# Designing a minibinder for a bacterial DUF6881 protein

The target is a bacterial DUF6881 domain-containing protein.

Target sequence: MRYLKTHWHHDHPDEPVLIYSEIDADRAETRKVEVYRDGRHDWADERESTGSTFLAEVDMPDDEEFAAIAADPEFSPEWIERAEFEQAWAKARER

Starting binder: SSPTFERLSPKQKEIVKSLRRRAKELAGKVKSTEGKAQKKAKKQWKELAEELLRAKKKYKEADMQPELAKLTLLFALLGTRPNANNQ

Here is the predicted structure of the unmutated complex.
């Protein structure tokens, strides 16, 4: 498993600004957390989704693609430790 | 907009903009509808994701590949994969 944190740089109030992804060896997303500008956390896993959050249907970008994406100002992807992902996951699952 | 996007030809820009626009529209329909209408939007999304895959194989130009990579991430972030809750 690898863990990705993506900052999505935009000014819209209704799109997430930060997305956390758990990614398996086949580059499939297996858990997701979306964080909105107001601090709301929505989540999805292979069994269920909350709100409008769904797992990726396409494979996540490969390393060459992420290198190209990181040079672009719209998205800032960052590989993170499992512990940081689990903190966002736990927060999203709180009521 | 991105530096690589600005270097694209008008035709290449249209391909990228069309894919982005349609992905956002279809993801929005998945998010705002239910039942039969939502299932239709998810099917159309899958067809669009296949179009992106074909585009990545077809357009190997140095400036197109970064834009298609960015679209791959956008498609992943928008999400639409069925799960046990929504079939």

Nothing here is measured in a lab: every structure and every outcome is a computational prediction.

## The binder's tail and neighbouring helices

After T80W, how well is the starting binder predicted to bind?

Result: Probably far less well, so the start remains the baseline. Thr80, in the binder's C-terminal tail, hydrogen-bonds to target Glu57. Tryptophan gives up that bond and rests against target Phe54, while binder Arg81 and Asn83 each lose some packing. The large ring may unsettle the tail.

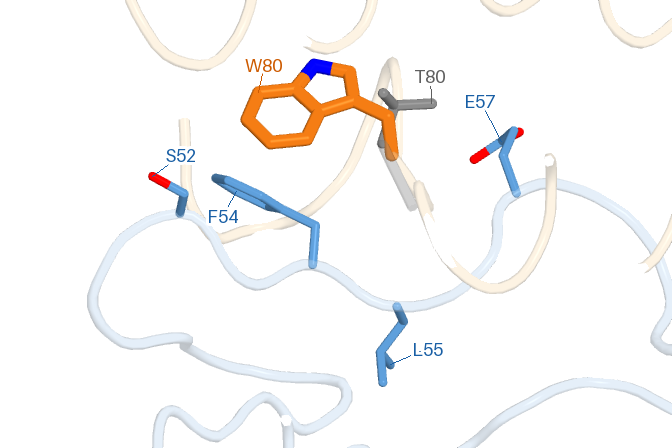
T80W near target Ser52, Phe54, Leu55 and Glu57, with the old side chain gray, the new one orange and target residues blue. The close-ups each come from a single predicted structure, whose polar contacts are dashed; the text follows the consensus of the predictions, so the two can differ.

Would K31Y with N83Y tighten or loosen the predicted grip on the target?

Result: Loosen it. On binder helix 2, Lys31 touches target Ser52, whereas tyrosine finds no lasting partner. In the tail, Asn83 lies against target Glu46, Arg47 and Glu48 and hydrogen-bonds to Ser49; tyrosine merely leans on that serine. Binder Thr80 also loses its hydrogen bonds. Either edit could be responsible.

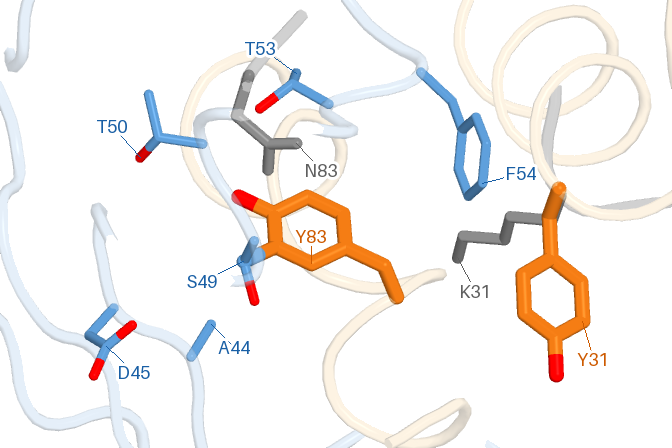
N83Y and K31Y, with the old binder laid onto the new pose, near target Ser49, Thr50, Thr53 and Phe54.

Is the variant with V30W and A84W predicted to bind more strongly?

Result: No, it appears to bind more weakly. Trp30 gives helix 2 a new contact with target Glu57. In the tail, however, Trp84 loses alanine's packing and backbone hydrogen bond with target Arg47, and nearby tail contacts go too. Those losses may outweigh the gain.

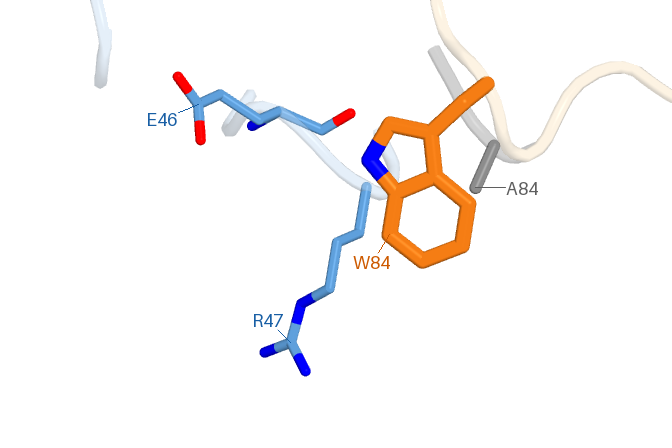
A84W beside target Glu46 and Arg47.

Do L73P and R81P give the target a stronger partner than the baseline?

Result: No, a far weaker one is predicted. Leu73, on binder helix 4, nestles among target Pro61, Ile69 and Phe75, while the tail's Arg81 pairs its backbone with target Leu55. The variant cannot be placed reliably, so its contacts are unknown. Proline lacks a backbone amide hydrogen and could disrupt both the helix and the pairing.

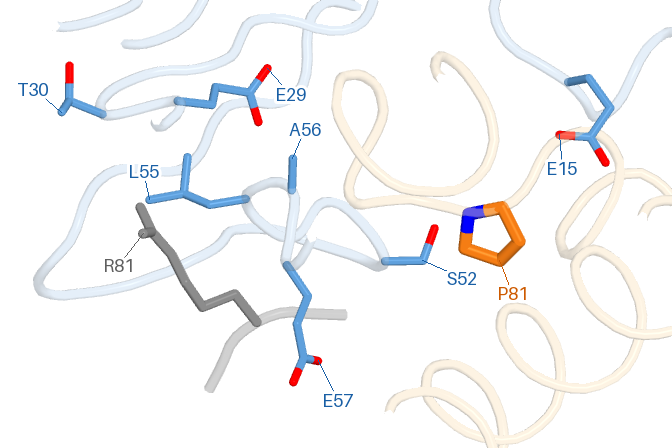
R81P, with the variant laid onto the earlier design's pose, near target Glu29, Leu55, Ala56 and Glu57.

## The helical face

Might the A49V variant be expected to bind more poorly?

Result: No; it should bind better, and it becomes the baseline. Ala49, on binder helix 3, only grazes target Val58. Valine's extra methyl groups reach that residue, plausibly filling a small hydrophobic gap. Binder Arg81 also gains a hydrogen bond to the backbone of target Ala56.

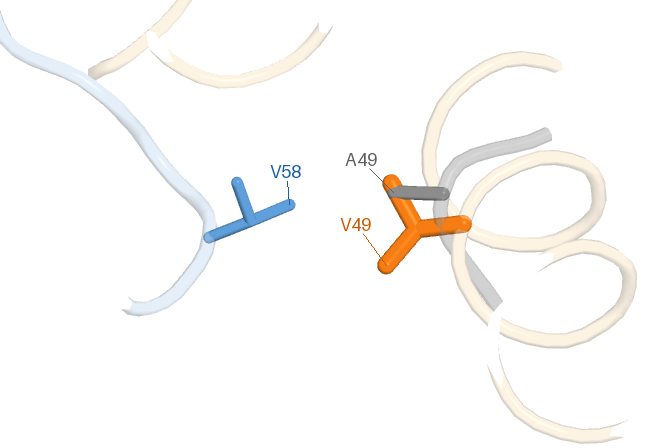
A49V beside target Val58.

After V49F and L73F, how well is this binder expected to bind?

Result: Probably less well than before. Binder Phe49 meets target Val58, as valine already does. Binder Phe73 keeps leucine's partners and adds target Leu4 and Thr6, but binder Ser2, Lys31 and Ala69 lose contacts. One or both rings may shift how the helices sit.

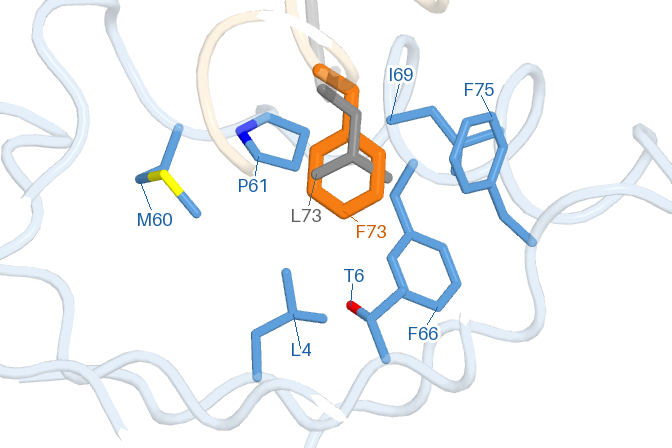
L73F among target Leu4, Thr6, Pro61, Ile69 and Phe75.

Would K24F with K42F tighten or loosen the modelled grip?

Result: Tighten it, and both edits join the baseline. On helix 2, Lys24 hardly reaches target His12, whereas phenylalanine lies against target Trp8, His12 and Glu15. On helix 3, the previously unengaged position 42 now meets target Glu57, as does binder Trp45. The added packing seems to outweigh lost polar bonds, including those to that glutamate, though neither edit can be credited alone.

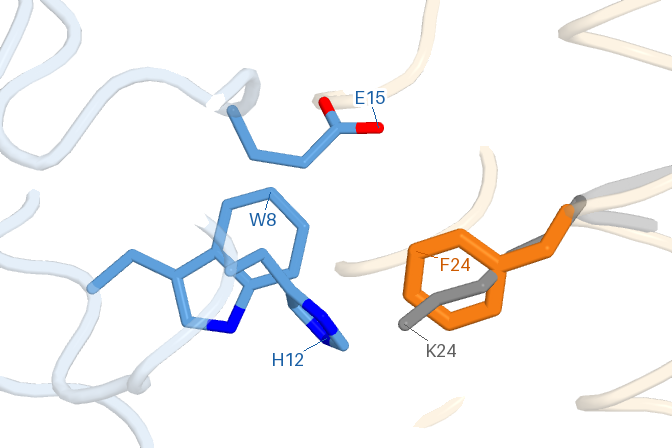
K24F beside target Trp8, His12 and Glu15.

Is the P66A variant predicted to bind more strongly?

Result: No, it appears comparable, and the baseline stays. Pro66, on binder helix 4, rests on target Ala68, which alanine only brushes. Binder Arg81 gains a salt bridge with target Glu57. These changes may be minor or may cancel.

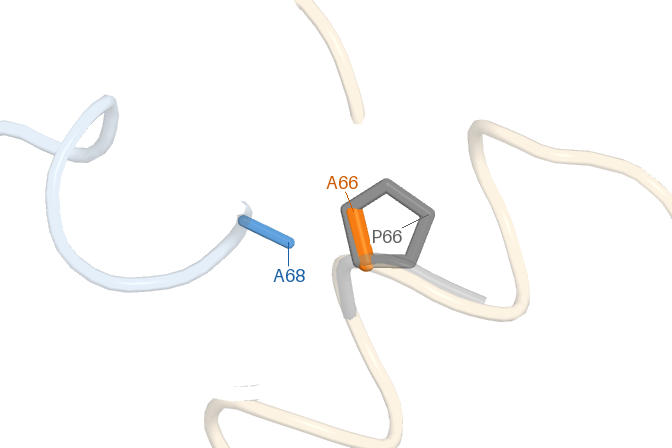
P66A beside target Ala68.

## Where helix 4 meets the tail

Do G79Y and N86Y make a stronger partner for the target than the baseline?

Result: No, a much weaker one is predicted. Binder Gly79 skims the target just past helix 4. Tyrosine there presses on target Leu55 and makes a backbone hydrogen bond to target Lys32, but binder Leu77 and Arg81 lose their backbone bonds to those residues. Binder position 86 trades a hydrogen bond with target Ser49 for contact with target Asp42. Glycine's small size and flexibility may help seat the tail, although the edits are not separated.

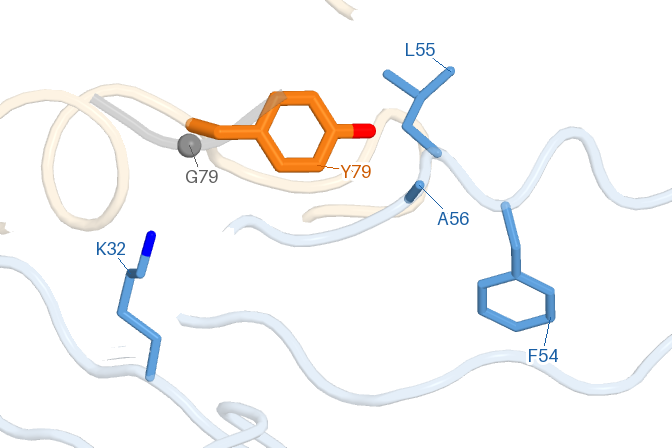
G79Y near target Lys32, Phe54, Leu55 and Ala56.

Might L77E with N83Q be expected to weaken binding?

Result: Yes, poorer binding is expected. Leu77, on helix 4, sits against target Thr6, Ile19 and Phe75. Glutamate hydrogen-bonds to the threonine but loses the phenylalanine and brings negative charge near target Glu29. A charge probably suits this largely nonpolar patch badly. Binder Gln83 also loses asparagine's contact with target Arg47, which may contribute.

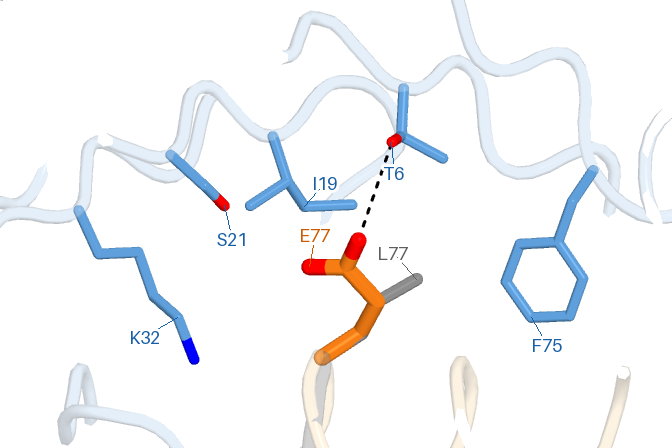
L77E among target Thr6, Ile19, Lys32 and Phe75.

## The centre and rim of the interface

After A27K and P66A, how well is this binder predicted to bind?

Result: Probably better than before, and both edits enter the baseline. On helix 2, Ala27 has no steady partner, but lysine is long enough to hydrogen-bond to the backbone of target Ser52. Binder Ala66 again only brushes target Ala68, and binder Ala84 regains its backbone bond with target Arg47. Since P66A alone changes little, the lysine probably supplies the gain, at least in this pairing.

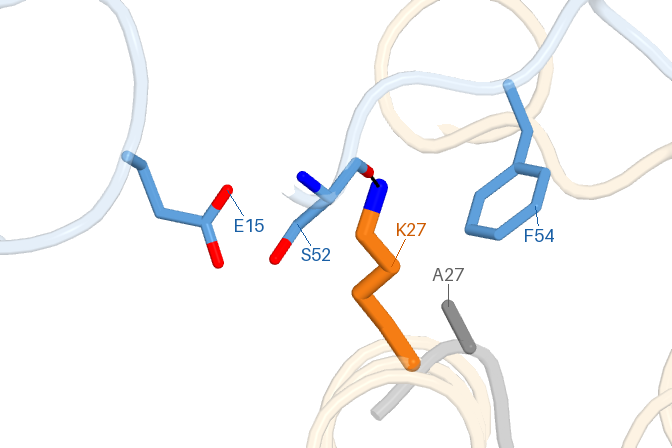
A27K near target Glu15, Ser52 and Phe54.

Would A76L with R81K tighten or loosen the predicted hold?

Result: Loosen it greatly. On helix 4, Leu76 keeps alanine's contacts with target Lys32 and Met60 and adds Ala56. Binder Lys81 retains the backbone pairing with target Leu55 but loses arginine's hydrogen bonds to the backbones of target Glu29 and Ala56. Lysine may be unable to replace arginine's broad, branched tip, leucine may crowd a tight spot, or both.

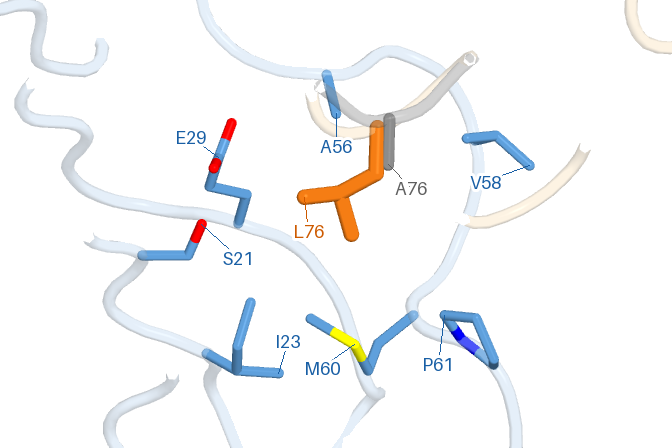
A76L among target Glu29, Ala56, Val58, Met60 and Pro61.

Is the K60E variant predicted to bind the target more strongly?

Result: No, it appears comparable, and the edit is not kept. Binder position 60 lies in a loop, where neither lysine nor glutamate makes lasting contact with the target. That is probably why even a charge reversal matters so little.

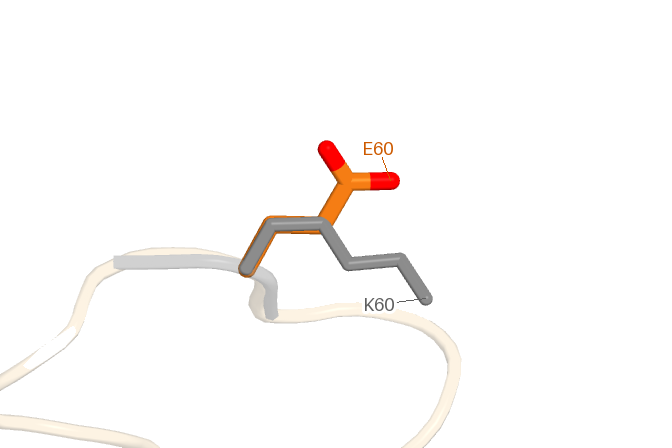
K60E, with no target residue close enough to be drawn.

Do F42Y and A69F offer the target a stronger partner than the baseline?

Result: No, a weaker one is expected. Binder Phe42 rests on target Phe54 in this baseline, and tyrosine does likewise. On helix 4, Ala69 fits against target Glu65 and Ile69, while phenylalanine keeps only the glutamate. Binder Lys27 and Lys31 lose polar contacts too. The ring may be too bulky where the helices meet, though the new hydroxyl could also matter.

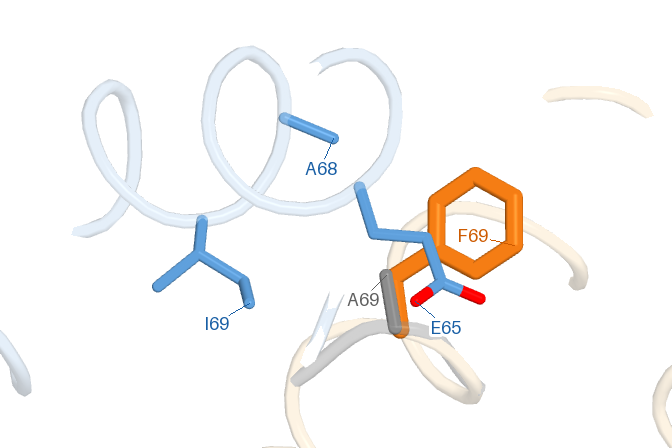
A69F beside target Glu65, Ala68 and Ile69.

Might the variant with Q44K and F75M be expected to bind more poorly?

Result: No; binding should be similar, and the baseline stands. Position 44 on binder helix 3 has no steady target contact with either side chain. On helix 4, Met75 only skims target Val58, just as the phenylalanine does. Neither position seems to bear much load.

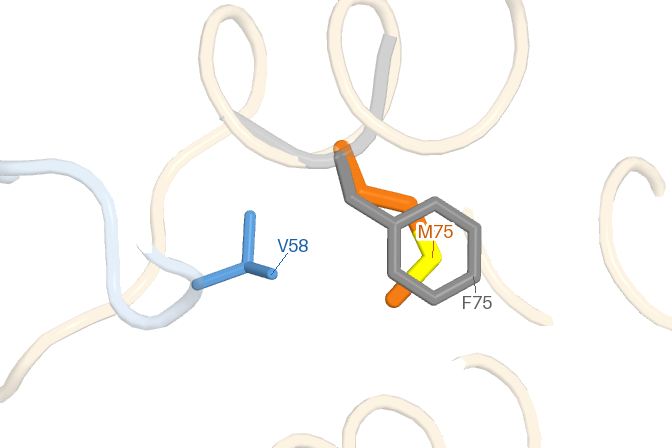
Binder edit F75M beside target Val58.

After L73Y and R81D, how well is this binder expected to bind?

Result: Probably less well than before. Binder Tyr73 reaches target Leu4 and hydrogen-bonds to target Thr6, but loses leucine's contact with target Phe66. Binder Asp81 forfeits arginine's hydrogen bonds and packing and puts negative charge beside target Glu57. Repulsion is a plausible cause, though this is also another weaker prediction with an aromatic ring at binder position 73.

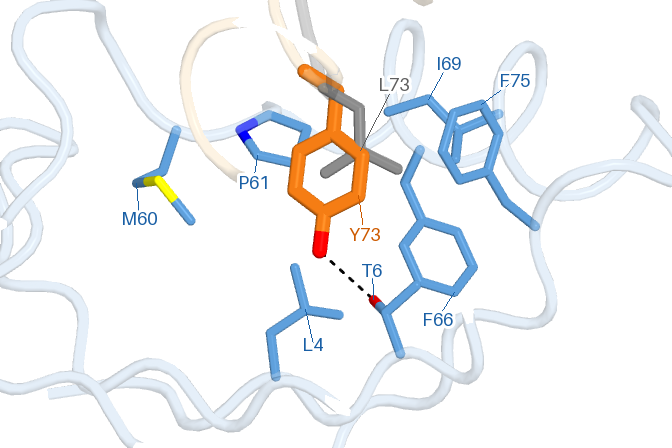
L73Y among target Leu4, Thr6, Pro61, Phe66, Ile69 and Phe75.

## Along the target's loops

Would W45F tighten or loosen the modelled grip?

Result: Neither, likely, so the baseline keeps tryptophan. On helix 3, Trp45 lies against target Glu57, and the smaller phenylalanine loses that contact. Binder Lys46 takes it up, while the tail exchanges one backbone hydrogen bond for another. Neighbours appear able to compensate.

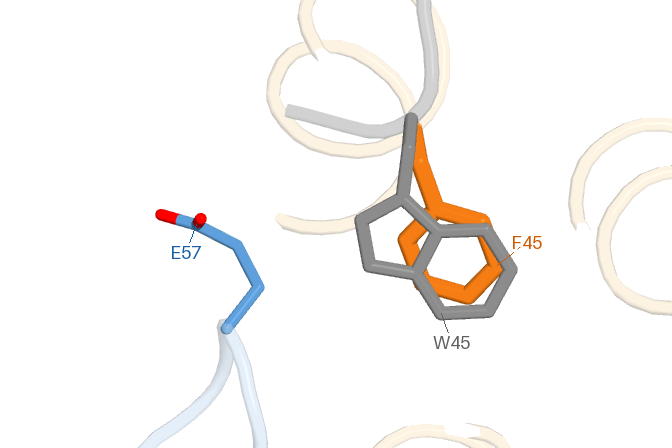
W45F beside target Glu57.

Do K27A and T80L give the target a stronger partner than the baseline?

Result: No, an equivalent one is predicted, and neither edit is kept. Binder Ala27 loses the hydrogen bond to target Ser52. Binder Leu80 keeps threonine's contact with target Phe54 and adds a backbone pairing with target Leu55. A gain in the tail may offset a loss on helix 2, but the trial cannot separate them.

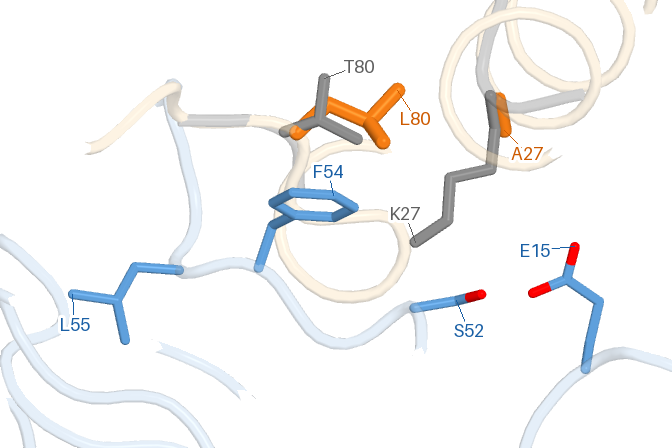
T80L and K27A near target Glu15, Ser52, Phe54 and Leu55.

Might F24S with N86H be expected to weaken binding?

Result: No; binding should be similar, and the baseline is unchanged. Binder Ser24 loses the ring's contacts with target Trp8 and His12, while binder His86 touches target Phe54 as asparagine does. The contacts do not explain why the loss costs so little, which cautions against crediting Phe24 for the earlier paired gain.

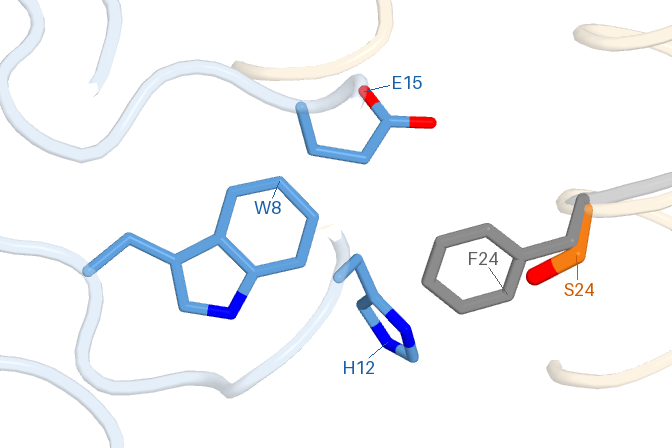
F24S beside target Trp8, His12 and Glu15.

## The whole interface

The best design in the series carries K24F, A27K, K42F, A49V and P66A. It is predicted to bind far better than the start, and its interface is modelled with confidence.

Final binder: SSPTFERLSPKQKEIVKSLRRRAFELKGKVKSTEGKAQKKAFKQWKELVEELLRAKKKYKEADMQAELAKLTLLFALLGTRPNANNQ

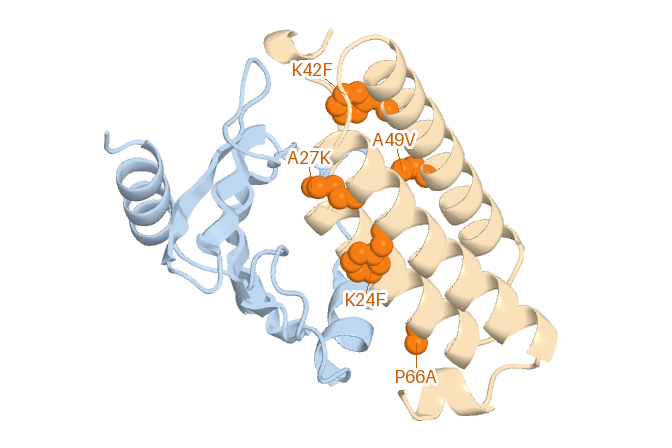
The final complex, with the target pale blue, the binder pale orange and side chains that differ from the start as orange spheres.

What does this target want from a binder? The predictions favor a hydrophobic face on helix 4, where Leu73, Leu74 and Leu77 cover a patch including target Trp8, Ile19, Pro61, Ile69 and Phe75, flanked by the binder's small Ala69 and Ala76. At the rim, binder Arg20, Lys31, Lys56 and Lys70 pair with acidic target residues.

They also favor a tail that lies close along the target's loops, with Gly79, Arg81, Asn83 and Ala84 supplying hydrogen bonds. On the binder's other helices, the clearest preference is valine at 49 against target Val58. Lysine at 27 and the phenylalanine pair at 24 and 42 accompany predicted gains too, although Lys27 and Phe24 can each be replaced alongside another edit without evident cost.

The predictions disfavor tryptophan at binder position 80, where threonine or leucine is tolerated. From paired edits, and so less certainly, they argue against proline at 73 or 81, acids at 77 or 81, lysine in place of Arg81, aromatic rings at 73 or 83, and extra bulk at 69, 76, 79 or 84.